Mutating a minibinder against an Actinomycetaceae ADP-ribose pyrophosphatase

The target is an ADP-ribose pyrophosphatase from Actinomycetaceae. The site is a largely acidic stretch of helix and the loops around it, and the binder is a helical miniprotein of 84 residues.

Target sequence: MTELVDVRDDEHARLVRSSEHYHGHILDVVADDIELASTGASITREYIRHDDAVGILAVRDGAAGEEVLLIRQYRHPVRSLLWEIPAGLLDIEGEDKAVAAARELGEETDYEAESLTPLASFYTSPGCSDELLHVYLARGVSPSLSNFAREDEEAEIETHWFPFEDVAAAVLAGKLHSPSLVVAVLAYATNR

Starting binder sequence: RLTIEEGIREAEELARASRELGANISNASRLLEQFKRAYAAGELTEKQNRLVLMKFFKRVRRVLIGSGNSELWNRYKRDYAGLV

Here is the predicted structure of the unmutated complex.
Amino acid sequence: MTELVDVRDDEHARLVRSSEHYHGHILDVVADDIELASTGASITREYIRHDDAVGILAVRDGAAGEEVLLIRQYRHPVRSLLWEIPAGLLDIEGEDKAVAAARELGEETDYEAESLTPLASFYTSPGCSDELLHVYLARGVSPSLSNFAREDEEAEIETHWFPFEDVAAAVLAGKLHSPSLVVAVLAYATNR
Amino acid sequence: RLTIEEGIREAEELARASRELGANISNASRLLEQFKRAYAAGELTEKQNRLVLMKFFKRVRRVLIGSGNSELWNRYKRDYAGLV
């Protein structure tokens, strides 16, 4: 009986050797030589070792329907300014993911939320990276530091509230490309 | 976990050490100065105090990692975690 569920399988392959080809500031590039348990085949797999992450789809009521909070930032690997949802690394040991999502929302946007609940999760690029990204839905969103200094000039990060329907349409029209935004928007559209 | 006053002391030490390495933390330093004034005036909630300090550490982290000074950041990342 085939079950539609992804399964962790620590016994699928034996690690023969792991080599670090690059040790960077924020990522490592490794190559693992593995031996498949089922066939004995020897294979090399190269990948990026990366922290997991959280992303936050913040939703509020606007005059013409629901709005979502997006940030725009320059992504050098793709030489593009991308609209994205606020996101950050799960880099604090022992921190609950919903707590991390609330923290990252505040740190990135100066907003807080009354609730954060899981919306979706996905491996960002499992063919070459081990990063798992957890998307949280934030409701009851309000400014948390409206009278305190913002970091505008250093970060070059722009924040903006968009009508959700405009964002969903832009995703489907192929105008938006950030994977966390695309997943969050489509998951929310499906479950509304 | 870390008190706000302990967090301020650690933030000041990190700022000092970062400047000694020649790291450009002027933006983060302005945030810390604004925060210290607001904290002294008693105008922030406990949650807000922690959030601003965490923003300071995150801004310095970005500068230190981006300039190849991750060893200095590693000495303070427990303080950042202690603000949560």
């Amino acid at each position: 009986m085939t079950e539609l569920v992804d399964v962790r399988d620590d016994e699928h392959a034996r690690l023969v050797r792991s080599s670090e080809h690059y040790h960077g500031h924020i990522l490592d590039v490794v190559a693992d030589d593995i031996e498949l348990a089922s066939t004995g085949a020897s294979i090399t797999r190269e990948y990026i070792r990366h922290d997991d992450a959280v992303g936050i789809l913040a939703v509020r009521d606007g005059a013409a329907g629901e709005e979502v909070l997006l940030i725009r930032q320059y992504r050098h690997p793709v030489r593009s300014l991308l609209w994205e949802i606020p996101a950050g690394l799960l880099d604090i040991e022992g921190e609950d993911k919903a707590v991390a999502a609330a923290r990252e929302l505040g740190e990135e946007t100066d907003y807080e939320a009354e609730s954060l609940t899981p919306l979706a999760s996905f491996y960002t690029s499992p063919g070459c990276s081990d990063e798992l990204l957890h998307v949280y839905l934030a409701r009851g969103v309000s400014p948390s530091l409206s009278n305190f200094a913002r970091e505008d000039e250093e970060a070059e990060i722009e924040t903006h509230w968009f009508p959700f329907e405009d964002v969903a349409a832009a995703v489907l029209a192929g105008k938006l490309h950030s994977p966390s935004l695309v997943v969050a928007v489509l998951a929310y559209a499906t479950n509304r | 976990r870390l008190t706000i006053e302990e967090g301020i002391r650690e933030a000041e030490e990190l700022a000092r050490a970062s400047r000694e390495l020649g790291a450009n933390i002027s933006n983060a330093s302005r945030l810390l100065e604004q925060f210290k004034r607001a904290y002294a005036a008693g105008e922030l909630t406990e949650k807000q105090n922690r959030l601003v300090l965490m923003k300071f550490f995150k801004r310095v982290r970005r500068v230190l990692i981006g300039s190849g000074n991750s060893e200095l950041w590693n000495r303070y990342k427990r303080d950042y975690a202690g603000l949560v």

All structures here are predicted, and every change in binding is a model's judgment of them, not a measurement.

At the start, binder helix 3 lies against target R103, G106 and E107 and extends to L145. Binder helix 2 covers the target loop carrying F148 and E151. Toward the binder's C-terminus, I65 meets target H25, Y80 hydrogen-bonds to target R103 and E107, and V84 rests on target I92. Each mutant is made from the best design so far and compared with it.

With R30->G/K58->P, computed binding goes down sharply. Binder R30 in helix 2 originally forms a salt bridge with target E153, and K58 in helix 3 pairs with target E104, E107 and E108. The mutant cannot be placed reliably on the target. Both mutations remove a complementary charge and introduce a poor helix former, so either could be responsible. Neither is kept.

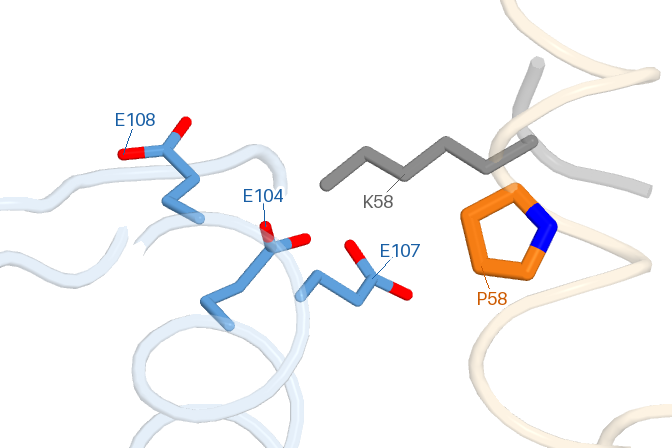
K58->P near target E104, E107 and E108, with the old side chain gray, the new one orange and target residues blue. The close-ups each come from a single predicted structure, whose polar contacts are dashed; the text counts only contacts that most of the models share.

K58->N/R59->K sends computed binding far down. Binder R59 starts against target E151, and the model finds no convincing arrangement for the mutant. Short, neutral asparagine cannot reproduce the salt bridges of K58, which is a plausible cause, although the paired mutation prevents a firm assignment.

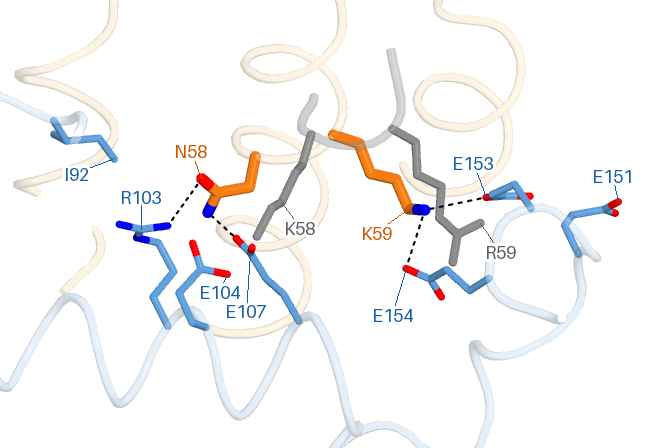
K58->N/R59->K, with target residues including R103, E104, E107 and E151.

For R59->Y, computed binding is about level. The tyrosine gives up the arginine's contact with target E151 and finds no lasting partner, while binder K55 loses its hydrogen bond to the target E107 backbone. Arginine at 59 apparently contributes little overall. The starting design stays.

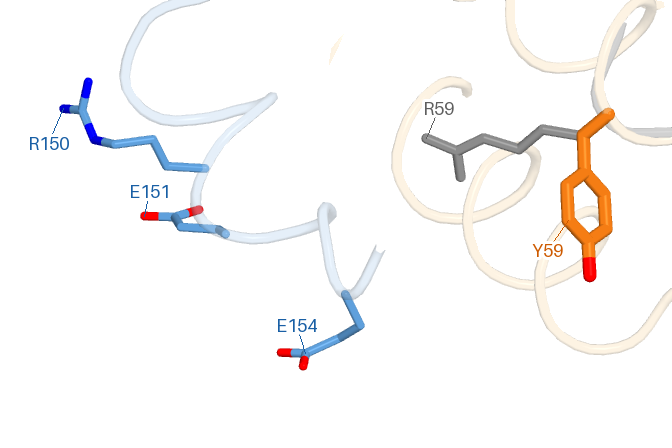
R59->Y with target R150, E151 and E154.

The mutant N27->R/Q48->M takes computed binding down steeply. Before the change, binder N27 lies against target E151 and E154, while binder Q48 touches target L145 and hydrogen-bonds to the S144 backbone. Afterward the complex is too uncertain to read. Methionine lacks the amide for that bond, and arginine may be too long at 27 despite its acidic neighbors, but the two effects cannot be separated.

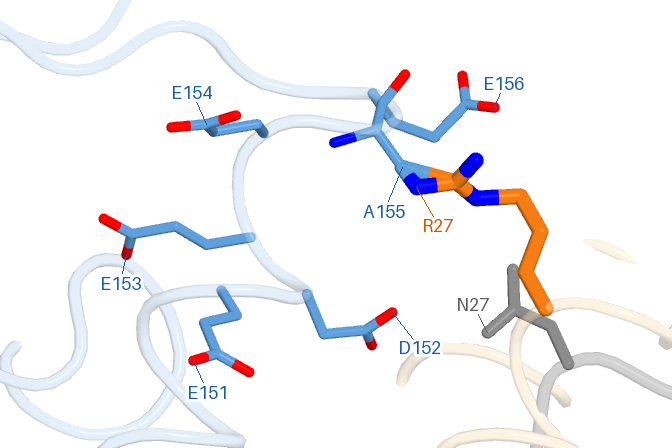
N27->R beside the target stretch from E151 to E156.

After V52->W, computed binding goes down. This valine in binder helix 3 fits against target L145 and F148, a hydrophobic patch on a charged surface. With tryptophan there is no dependable pose, which suggests that the patch has too little room for an indole ring.

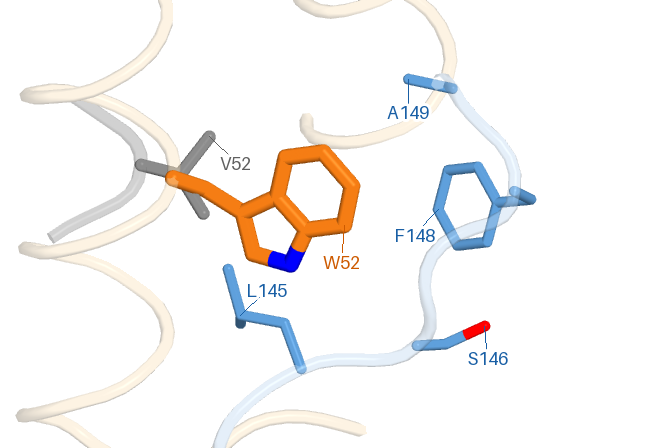
V52->W with target L145, S146, F148 and A149.

With R59->E, computed binding goes up. In place of the arginine's contact with target E151, the glutamate forms a salt bridge with target R150. Binder L31 and Q34 also settle against R150, and Q34 gains a hydrogen bond to the target E151 backbone. Since tyrosine makes no difference here, the benefit probably comes from adding an acid rather than just removing arginine. Even a mostly acidic loop can offer a basic partner. This mutant becomes the best design so far.

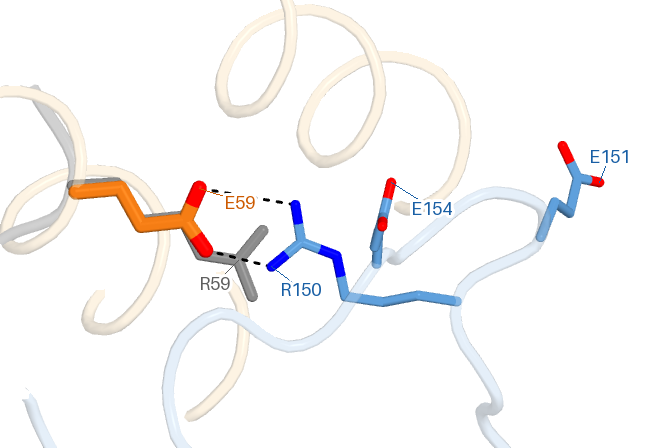
R59->E with target R150, E151 and E154.

Q48->R drives computed binding far down. In the best design so far, binder Q48 hydrogen-bonds to target N147 and the S144 backbone while lying against L145. The arginine mutant has no trustworthy placement. This single change suggests that glutamine's length and amide suit the spot, which also fits the earlier mutant containing methionine.

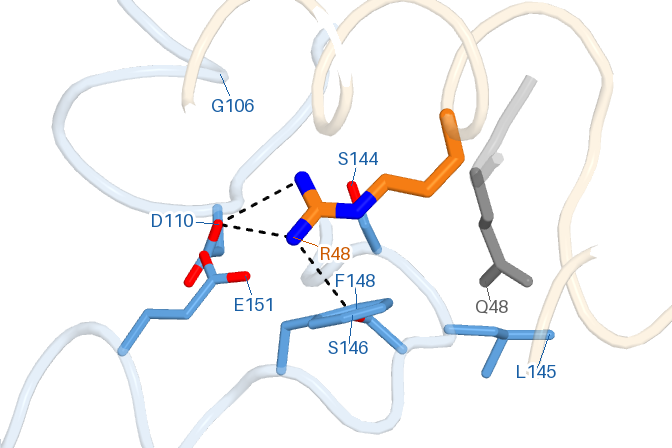
Q48->R among target residues including D110, S144, L145 and F148.

W73->F moves computed binding up. The tryptophan in binder helix 4 has no consistent target contact, whereas phenylalanine rests against target H25, perhaps because the smaller ring fits more easily. Binder V84 also gains contact with target R103. There are apparent costs: binder K58 comes near the like charge of R103, binder E59 and L31 lose their contacts with target R150, and binder Q34 loses its bond to the target E151 backbone. F73 is carried forward with E59.

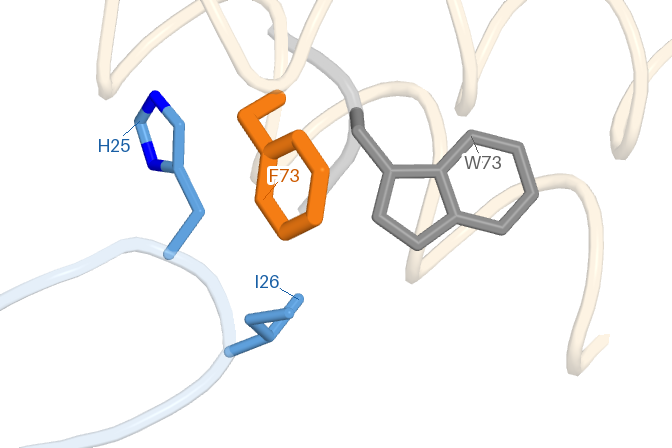
W73->F beside target H25 and I26.

Q34->R leaves computed binding essentially unchanged. Glutamine in binder helix 2 touches target F148. Arginine keeps that contact, reaches target E151 and hydrogen-bonds to the A149 backbone. The added contacts bring no evident benefit, for reasons they do not reveal, and Q34 stays.

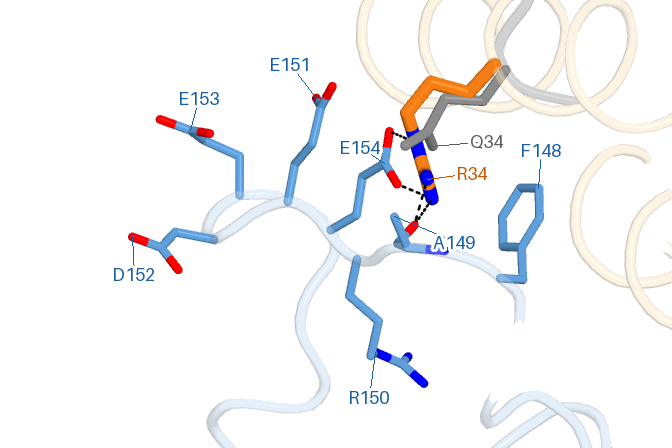
Q34->R along the target loop from F148 to E154.

With M54->R, computed binding goes up by a wide margin. Methionine in binder helix 3 lies against target R103 and E107, and arginine stays against E107 while adding a salt bridge to it. The likely advantage is a similarly long side chain that now ends in a complementary charge. Helix 2 responds as well: binder N27 gains a backbone hydrogen bond with target R150, L31 returns to R150, and Q34 recovers its bond to the target E151 backbone. R54 is kept.

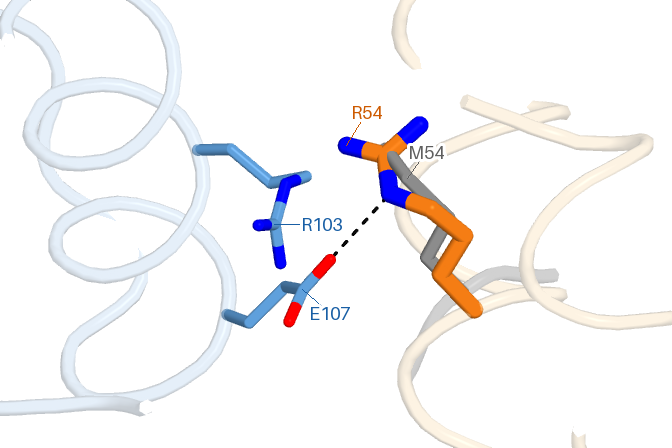
M54->R with target R103 and E107.

L44->A brings computed binding down. Both leucine and alanine at this binder loop position touch target F148, but in the mutant binder N27, L31 and Q34 all lose contacts with target R150. A salt bridge gained between binder K58 and target E108 does not compensate. Leucine's bulk may help seat the target loop against helix 2, and it is retained.

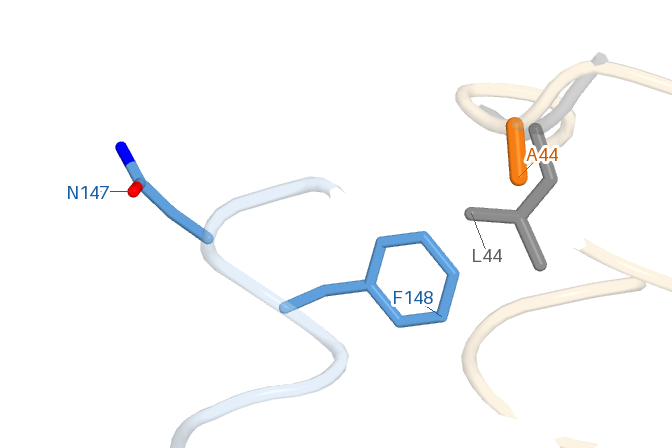
L44->A near target N147 and F148.

For E10->R/L21->A, computed binding goes up. Both positions are in binder helix 1, and neither holds a target contact before or after. Elsewhere, binder L64 and G66 gain backbone hydrogen bonds with target H25, and binder K55 comes against target E107. An indirect adjustment of the fold or overall charge is possible, but the contacts do not show which mutation matters. Both are carried forward.

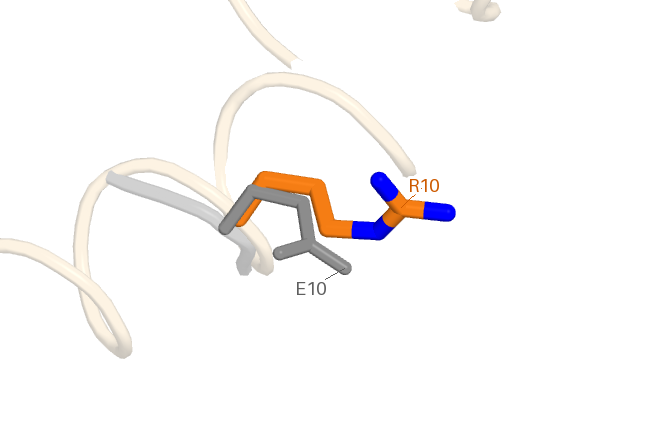
E10->R, with no target residue close enough to be drawn.

After L64->A, computed binding goes down. Binder L64, at the end of helix 3, makes a backbone hydrogen bond with target H25, which alanine only grazes. Binder Q34 also loses contacts with target R150 and E151. Alanine has the same backbone atoms, so the leucine side chain presumably helps position them. L64 stays.

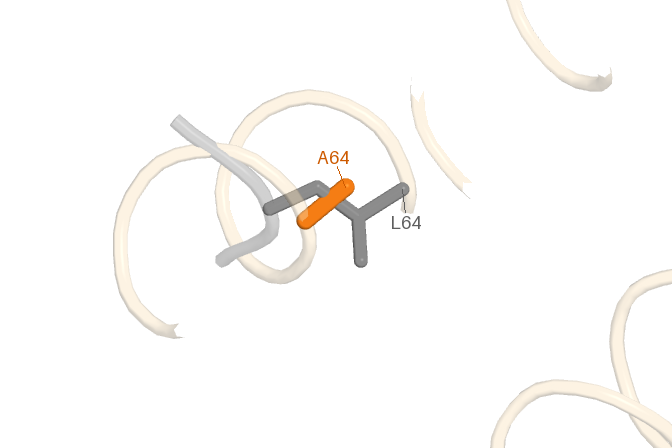
L64->A, with no target residue within drawing range.

V84->W takes computed binding down sharply. The binder's terminal valine nestles against target I92 and R103, but tryptophan keeps no stable target contact. Binder N27 loses its bond with target R150, and binder Q34 parts from target E151. The large ring probably cannot occupy the valine's place, disturbing the wider fit.

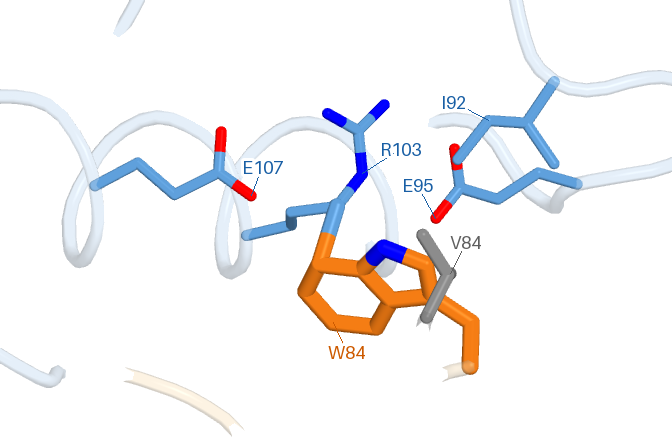
V84->W with target I92, E95, R103 and E107.

With R54->K/N69->F, computed binding goes far down. Binder R54 lies along target R103 and forms a salt bridge with E107, while binder loop residue N69 only brushes target H25. The model cannot settle on a complex for the mutant. Lysine keeps the charge but lacks arginine's broad guanidinium group, and phenylalanine could upset the loop, so the cause is unresolved. Neither is kept.

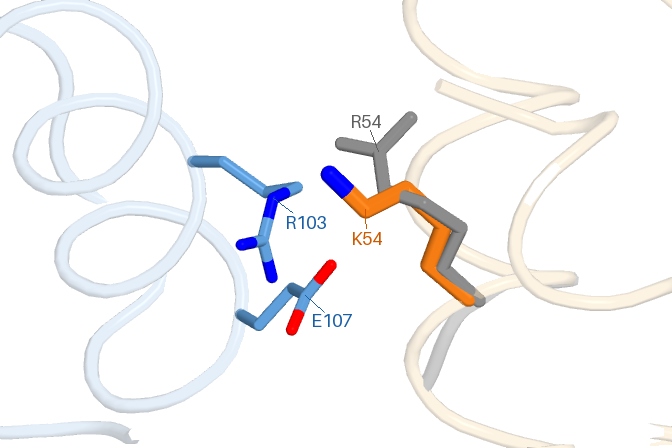
R54->K laid onto the earlier design's pose, with target R103 and E107.

The best design overall is E10->R/L21->A/M54->R/R59->E/W73->F. Its computed binding is far above that of the start, and its interface is confidently predicted, with the salt bridge between binder E59 and target R150 present again.

Final binder sequence: RLTIEEGIRRAEELARASREAGANISNASRLLEQFKRAYAAGELTEKQNRLVLRKFFKEVRRVLIGSGNSELFNRYKRDYAGLV

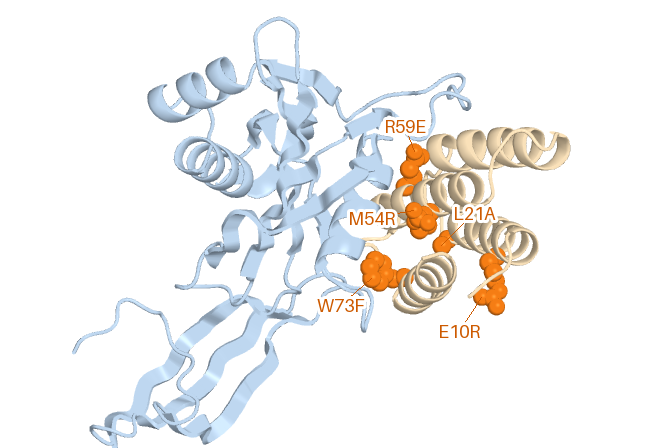
The whole final complex, with the target pale blue, the binder pale orange and side chains that differ from the start as orange spheres.

The predictions favor a binder that matches charge locally along helix 3. Arginine at 54, paired with target E107, gives the largest computed gain, and glutamate at 59 suits target R150. Binder K47, K55 and K58 meet target E112, D110 and the E104 and E107 pair respectively, although none is tested alone.

Around target L145 and F148, the model prefers a compact valine at binder position 52, leucine over alanine at 44, and glutamine at 48 to bond with target S144 and N147. Near target H25 it favors phenylalanine at 73 and leucine at 64, and against target I92, valine at 84. The predictions argue against tryptophan at 52 or 84, arginine at 48, and shortening those leucines. Less certainly, because the evidence comes from paired mutations, they also discourage giving up the lysine at 58 or putting glycine or proline into the contacting helices.